Nanobody design against a carrier domain-containing protein

The target is a carrier domain-containing protein, or possibly one domain of it: MGLDTVELVICIEKEFAIHIADQDAAQIFTVGQLCAYIELCQFTAHGFAVASQDSIYRRVVQILVGEFGIPAKKINRSARFIDDLGLD

The starting nanobody, numbered sequentially along its chain, is: QVQLQESGGGLVQPGGSLRLSCTASESISLIYNMGWYRQISGKERELVARIITRDDKIDYSDSVKGRFTITRDNTKNTVYLQMNSLKRGDTAVYYCNARAILGDDASNIWGQGTQVTVSS

The two are predicted to dock like this:
């Protein structure tokens, strides 16, 4: 896992007030998978899936665009962080 | 396609034991929690036991504490439910459940169910 992906995990943990275990982070390769993980974490922590999939997705996209400079047009649920979005 | 493969149900006398197993398909990329629910005839499906894979925290329903034990194997893809001191009130269809990532989506995945019957 490169510096960009470690920094992404930190940004996500802060934004959503969650913890992403290293072993789980190593198995999350796409934007959609990250959003799914966040949804599962929030359900476990709160007993309900409060944030919609669209809300989680928009916030993840905002981080990718704002913190990492990734063009919004490259981002979709199947986009791979390394291979498609160029994170290291 | 079968996402969760269950086995181990059957008929047993009161006081007996059974062991259920459930194996998650490799197509499931990440399992967040995995466990067992049951549906007693005429009632709603209820939690029996669950493991949260991140920290191995285990939740048991009060009705099974001390009698049932859930374990997870080294691969994290299989869970077992050891059911000891079975009572007639434990008769139900037992369903494996996983909350997981399938493809790019969060999924609430259920097995087909296995009948456990406690009868003399």
């Amino acid at each position: 896992m490169g510096l960009d992906t470690v920094e992404l995990v930190i940004c996500i943990e802060k934004e959503f007030a969650i913890h992403i275990a290293d072993q789980d982070a190593a198995q999350i390769f796409t934007v959609g998978q990250l959003c799914a993980y966040i949804e599962l974490c929030q359900f476990t922590a709160h007993g309900f899936a409060v944030a919609s999939q669209d809300s989680i997705y928009r916030r993840v996209v905002q981080i990718l665009v704002g913190e990492f400079g990734i063009p919004a047009k490259k981002i979709n649920r199947s986009a791979r962080f390394i291979d498609d979005l160029g994170l290291d | 396609q079968v996402q969760l493969q269950e086995s181990g149900g059957g008929l047993v006398q009161p006081g007996g034991s059974l062991r259920l197993s459930c194996t998650a398909s490799e197509s499931i990329s990440l399992i967040y929690n995995m466990g067992w629910y049951r549906q007693i005839s005429g009632k709603e499906r209820e939690l029996v036991a669950r493991i949260i894979t991140r920290d191995d925290k285990i939740d048991y329903s009060d009705s099974v504490k001390g009698r049932f034990t859930i374990t997870r194997d080294n691969t994290k893809n299989t869970v077992y439910l050891q059911m000891n001191s079975l009572k007639r009130g434990d008769t139900a269809v037992y369903y494996c459940n996983a909350r997981a990532i399938l493809g790019d989506d969060a999924s609430n995945i259920w097995g087909q169910g296995t009948q456990v019957t406690v009868s003399s």

All structures and mutation effects described here come from computation, and none is an experimental measurement.

The first design makes the mutation Tyr32→Gln in the nanobody's CDR1, and predicted affinity decreases. The tyrosine lies against the target's helical residues Tyr37, Leu40, Cys41 and Thr44, whereas the glutamine variant cannot be placed with confidence. A flexible amide is probably a poor substitute for a ring on this largely hydrophobic patch. The starting sequence remains the template, the best design so far.

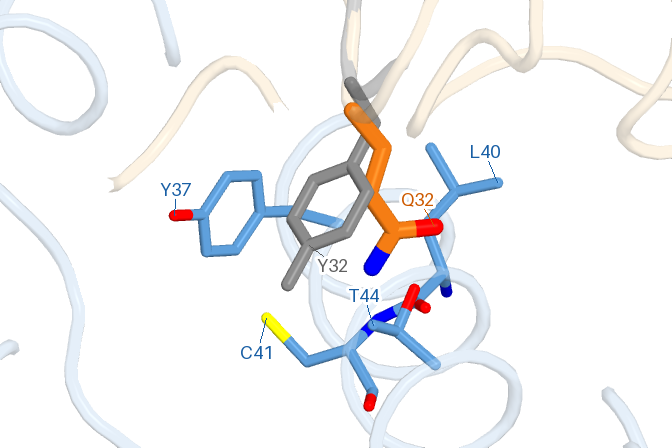
Tyr32→Gln laid onto the template's pose, with the old side chain gray, the new one orange, and target residues Tyr37, Leu40, Cys41 and Thr44 blue. Throughout, dashed lines are the polar contacts of just the one model drawn; the discussion ignores those that don't recur across predictions.

With Asp104→Asn in CDR3, predicted affinity increases. Both side chains hydrogen-bond to the target's Thr30 and rest against its Gly32, so these contacts need no negative charge. Two interactions with target Arg77 disappear: a backbone hydrogen bond from position 104 and a salt bridge from the nanobody's Asp105. The contacts therefore do not explain the gain, though a neutral amide may be easier to bury than a carboxylate. This design becomes the template.

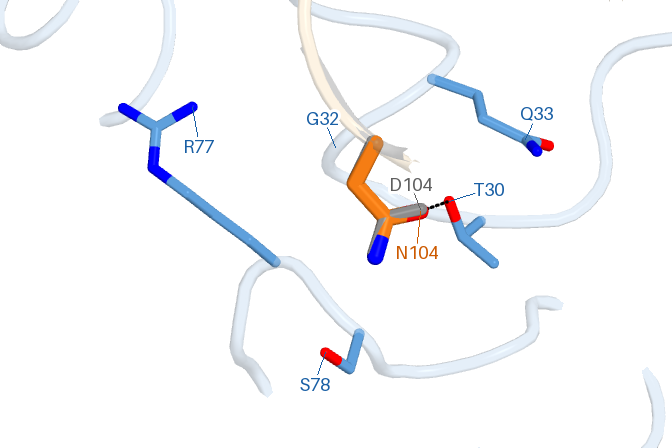
Asp104→Asn with target residues Thr30, Gly32, Gln33, Arg77 and Ser78.

Ala100→Gly, also in CDR3, brings a large decrease in predicted affinity. The alanine only grazes target Leu40, yet the variant has no reliable binding geometry. So faint a contact cannot account for the result, and the template is unchanged.

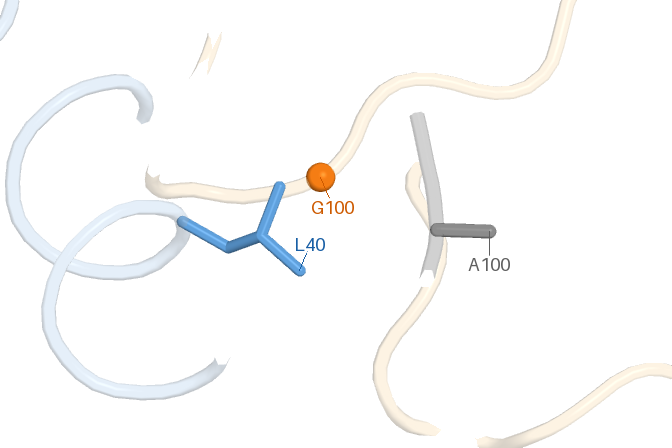
Ala100→Gly laid onto the template's pose beside target Leu40.

The next design combines Tyr32→Asn/Ala100→Gly, and predicted affinity decreases sharply. The ring that covers the target's Tyr37, Leu40, Cys41 and Thr44 gives way to a short polar group, and again the placement is uncertain. Since Ala100→Gly alone causes a large loss in this template, the asparagine's share is unknown. Neither mutation is kept.

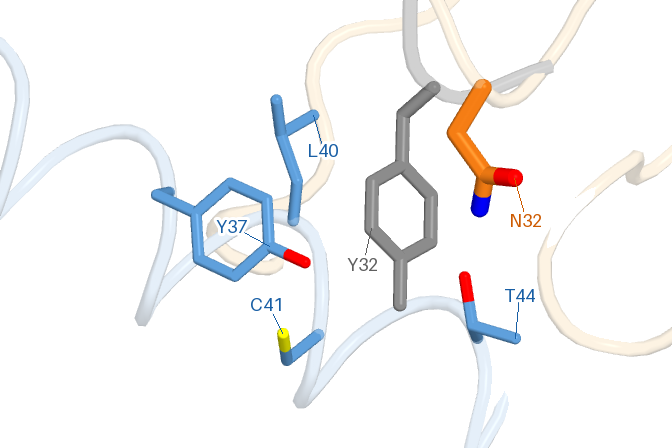
Tyr32→Asn laid onto the template's pose among target Tyr37, Leu40, Cys41 and Thr44.

For Asp105→Gly in CDR3, predicted affinity decreases greatly. Either residue merely brushes target Ala36, but the neighboring nanobody residue Ala106 loses its packing against target Glu39. Glycine allows more backbone freedom and may loosen this stretch of the loop. The template retains Asp105.

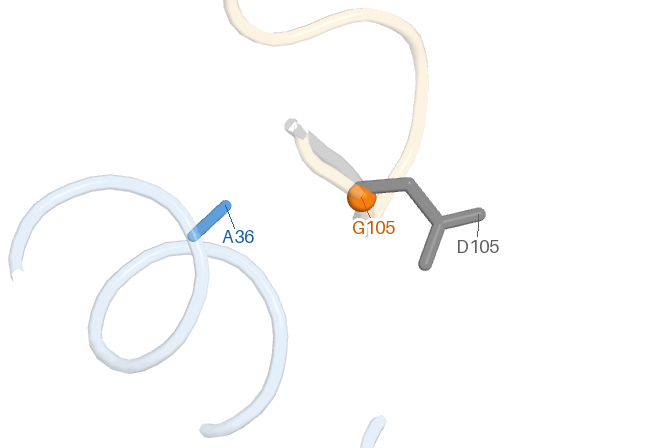
Asp105→Gly next to target Ala36.

Shortening a CDR3 side chain with Ile101→Val decreases predicted affinity. Isoleucine reaches the target's Gln33, Ala36 and Tyr37, while valine, one carbon smaller, misses Tyr37. The nanobody's Gly103 also loses its backbone hydrogen bond to target Gln33. New contacts from nanobody Leu30 to target Gln27 and Ile28 apparently do not compensate, so isoleucine stays.

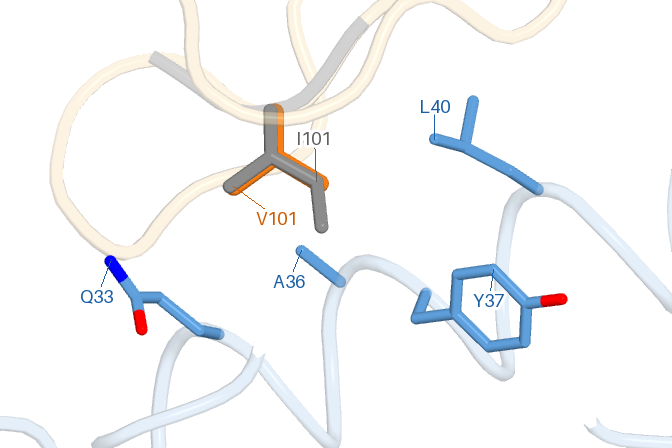
Ile101→Val with target Gln33, Ala36, Tyr37 and Leu40.

Leu30→Val in CDR1 produces a steep decrease in predicted affinity. Valine keeps leucine's contacts with target Asp24 and Tyr37 and adds Gln27, but the nanobody's Tyr32 no longer packs against target Tyr37. A side chain that branches close to the backbone may shift how CDR1 sits on the surface. The mutation is dropped.

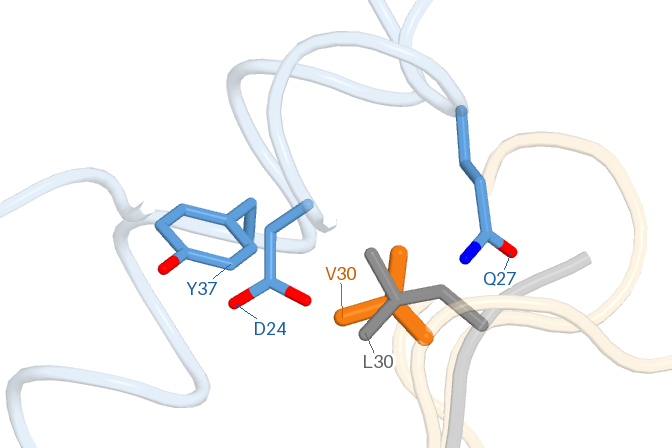
Leu30→Val with target Asp24, Gln27 and Tyr37.

When CDR3 receives Gly103→Ser, predicted affinity decreases markedly. The glycine hydrogen-bonds to target Gln33 through its backbone, and the serine variant yields no trustworthy complex. Glycine can adopt backbone angles that strain other residues, which may be what this loop requires. The template keeps it.

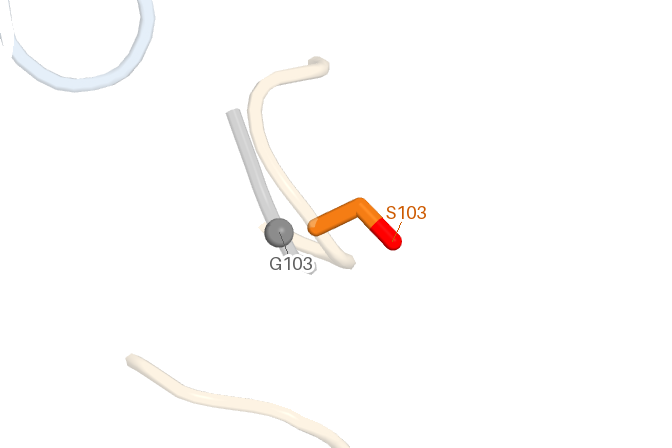
Gly103→Ser, with no target residue near enough to be drawn.

In CDR2, Arg54→Ser increases predicted affinity. The long arginine makes only glancing contact with the target's His19, Asp24 and Cys41. With serine there, a backbone hydrogen bond forms to target Gln23, and the nanobody's Asn33 gains a hydrogen bond to target Thr44. Removing a bulky, poorly engaged side chain plausibly lets the loops settle closer. This is the new template.

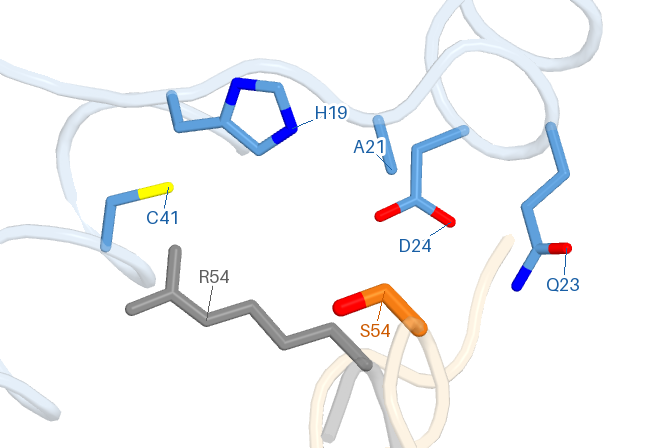
Arg54→Ser among target His19, Ala21, Gln23, Asp24 and Cys41.

The CDR3 pair Ala100→Gly/Leu102→Val comes next, and predicted affinity increases. Position 100 still just skims target Leu40, and position 102 has no consistent target contact with either side chain, so the contacts offer no explanation. Gly100 is harmful in the earlier template, which suggests that its effect depends on context, perhaps on Val102 or Ser54. Both mutations are carried forward, though neither can be credited individually.

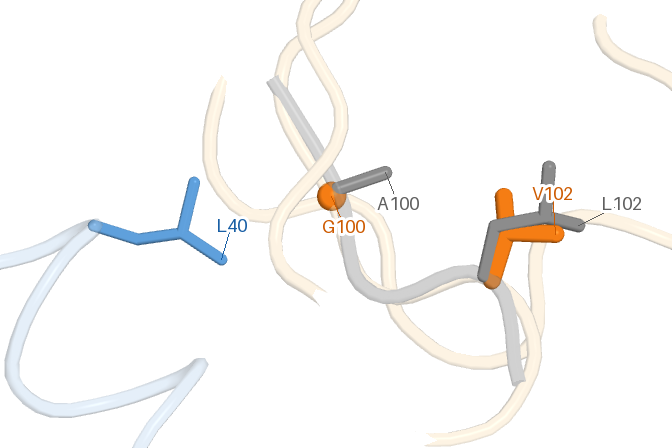
Ala100→Gly/Leu102→Val with target Leu40.

Leu30→Ile/Ile52→Thr alters CDR1 and CDR2 together, with a decrease in predicted affinity. Ile30 adds target Gln27 and Ile28 to the existing contacts with Asp24 and Tyr37. The smaller, more polar Thr52, however, hardly reaches target Thr44, against which isoleucine packs. Also lost are the bond from nanobody Ser54 to target Gln23 and the contact from nanobody Ala106 to target Glu39. Either mutation could be responsible, and the template stands.

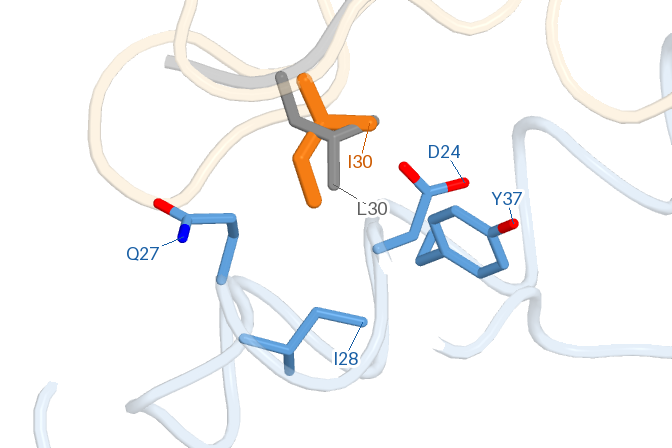
Leu30→Ile with target Asp24, Gln27, Ile28 and Tyr37.

With Ser29→Gly/Gly100→Thr, in CDR1 and CDR3, predicted affinity decreases substantially. Position 29 gives up a faint contact with target Gln33, and position 100 stays marginal to target Leu40. The larger changes occur elsewhere. Nanobody Leu30 leaves target Asp24 and Tyr37 for Gln27, Ser54 trades its bond to target Gln23 for one to Asp24, and Arg99 picks up target Leu40. The pair seems to shift the nanobody into a poorer fit and is discarded.

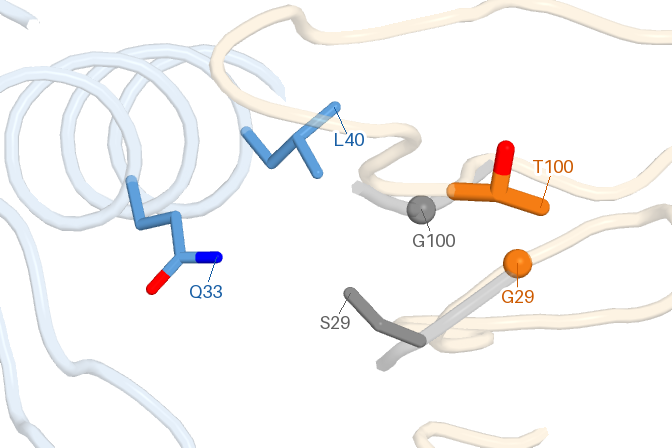
Ser29→Gly/Gly100→Thr with target Gln33 and Leu40.

Ile101→Val is now made in the current template, where predicted affinity again decreases. Valine holds target Gln33 and Ala36 but falls short of Tyr37, while nanobody Leu30 gains target Gln27. The same loss in two backgrounds supports the inference that isoleucine's extra reach matters, and Ile101 remains.

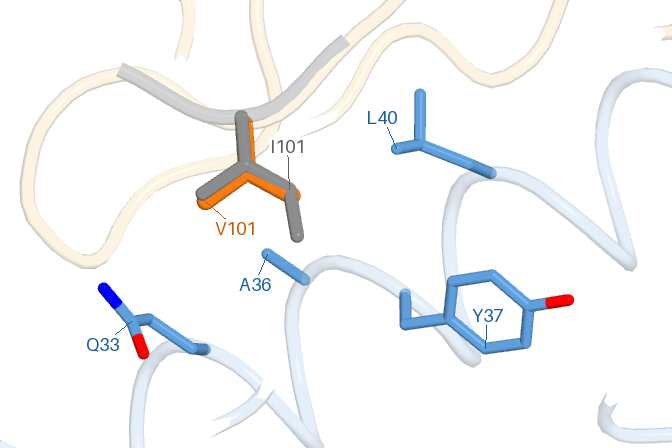
Ile101→Val in the current template, with target Gln33, Ala36, Tyr37 and Leu40.

Gly103→Tyr leads to a large decrease in predicted affinity. In place of a complex with the glycine's backbone bonded to target Gln33, there is no dependable arrangement. Small serine and large tyrosine behave alike, which points to a backbone requirement more than to side-chain size. Gly103 stays.

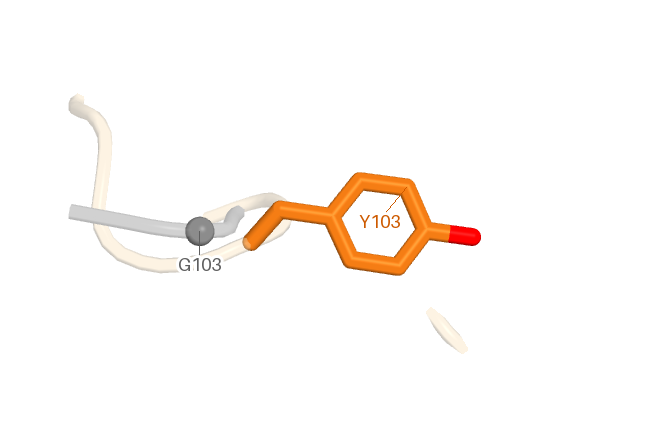
Gly103→Tyr, with no target residue within drawing range.

The CDR1 design Ser29→Val/Tyr32→Phe decreases predicted affinity. Val29 lightly touches target Gln27 as well as Gln33, and Phe32 preserves the packing on target Tyr37, Leu40, Cys41 and Thr44. Yet target Thr44 loses both its hydrogen bond with nanobody Asn33 and its contact with nanobody Ile52. A ring appears sufficient to cover the patch, but the cost cannot be divided between the missing hydroxyl and the new valine. The template is retained.

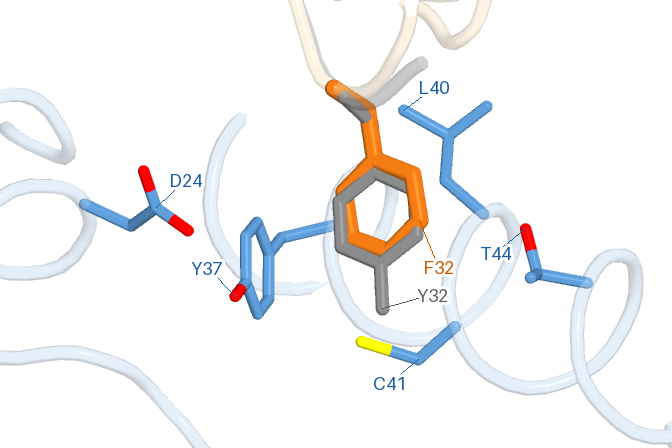
Tyr32→Phe with target Asp24, Tyr37, Leu40, Cys41 and Thr44.

For Ser29→Asn/Ser54→Asp, in CDR1 and CDR2, the outcome is a decrease in predicted affinity. Position 29 moves its faint contact from target Gln33 to Gln27. Asp54 lacks the backbone bond to target Gln23 and only skirts His19, Ala21, Gln23 and Asp24, while nanobody Ala106 loses target Glu39. A carboxylate near the target's Asp24 may be repelled, although the paired mutation leaves this unproven. Both serines stay.

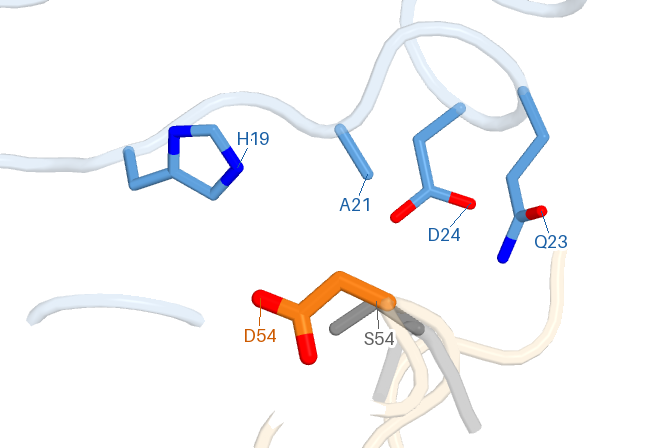
Ser54→Asp with target His19, Ala21, Gln23 and Asp24.

Combining Asn33→Thr/Asp105→Tyr, in CDR1 and CDR3, increases predicted affinity. Thr33 keeps only a slight contact with target Thr44 in place of a hydrogen bond. Tyr105 packs against target Arg77, whereas the aspartate just grazes Ala36, and aromatic rings generally pair well with arginine. Nanobody Asn104 gains packing and a backbone hydrogen bond with target Arg77, while Gly103 loses its bond to target Gln33. The Arg77 contacts may contribute, but the two mutations are not separated. Both enter the template.

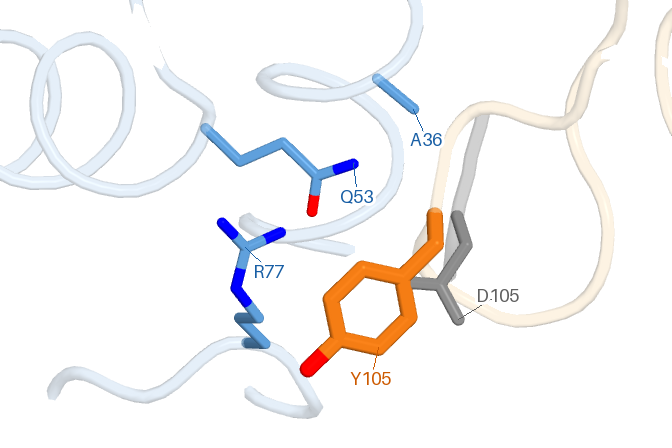
Asp105→Tyr with target Ala36, Gln53 and Arg77.

Following this with Tyr105→Gln leaves predicted affinity essentially unchanged. Glutamine only brushes target Ala36, and neither it nor nanobody Asn104 maintains the contacts with target Arg77, but Gly103 recovers its backbone bond to target Gln33. CDR3 seems to have two arrangements of similar worth, so the tyrosine's packing is not indispensable. The template keeps Tyr105.

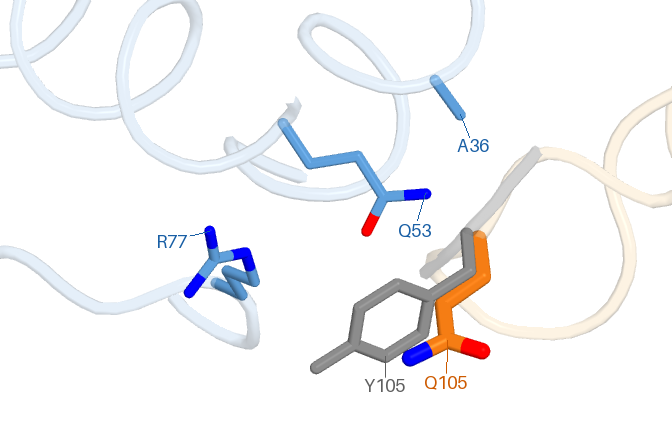
Tyr105→Gln with target Ala36, Gln53 and Arg77.

The best design overall thus carries Asn33→Thr/Arg54→Ser/Ala100→Gly/Leu102→Val/Asp104→Asn/Asp105→Tyr. Its interface is modelled with confidence, and its predicted affinity is far higher than that of the starting nanobody.

Its sequence is: QVQLQESGGGLVQPGGSLRLSCTASESISLIYTMGWYRQISGKERELVARIITSDDKIDYSDSVKGRFTITRDNTKNTVYLQMNSLKRGDTAVYYCNARGIVGNYASNIWGQGTQVTVSS

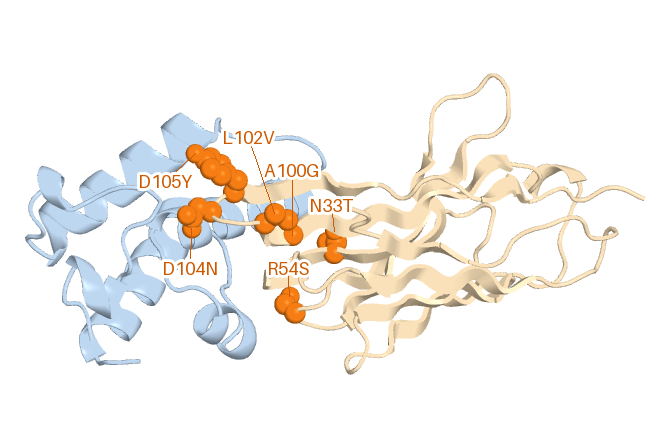
The final complex, with the target pale blue, the nanobody pale orange, and the side chains that differ from the start as orange spheres.

For this target, the predictions favor covering the helical surface around Tyr37 and Leu40 with hydrophobic and aromatic side chains. On the nanobody, that means leucine at 30 against target Asp24 and Tyr37, a ring at 32, preferably tyrosine, over Tyr37, Leu40, Cys41 and Thr44, and isoleucine at 101 reaching Gln33, Ala36 and Tyr37. Nanobody Ile52 packs on target Thr44, Arg99 on Phe43, and Ala106 on Ala36, Glu39 and Leu40, though none of these three is varied alone.

Around this core, the predictions favor neutral side chains. Asparagine at nanobody position 104 hydrogen-bonds to the target's loop residues Thr30 and Ser78 and to Arg77 through a backbone bond. Position 105 accepts tyrosine or glutamine, and position 54 does best with a small serine. Glycine should stay at 103, while Gly100 is supported only alongside Val102 and Ser54. The changes to avoid are an amide at 32, valine at 30 or 101, a side chain at 103, glycine at 105, and probably a charge at 54.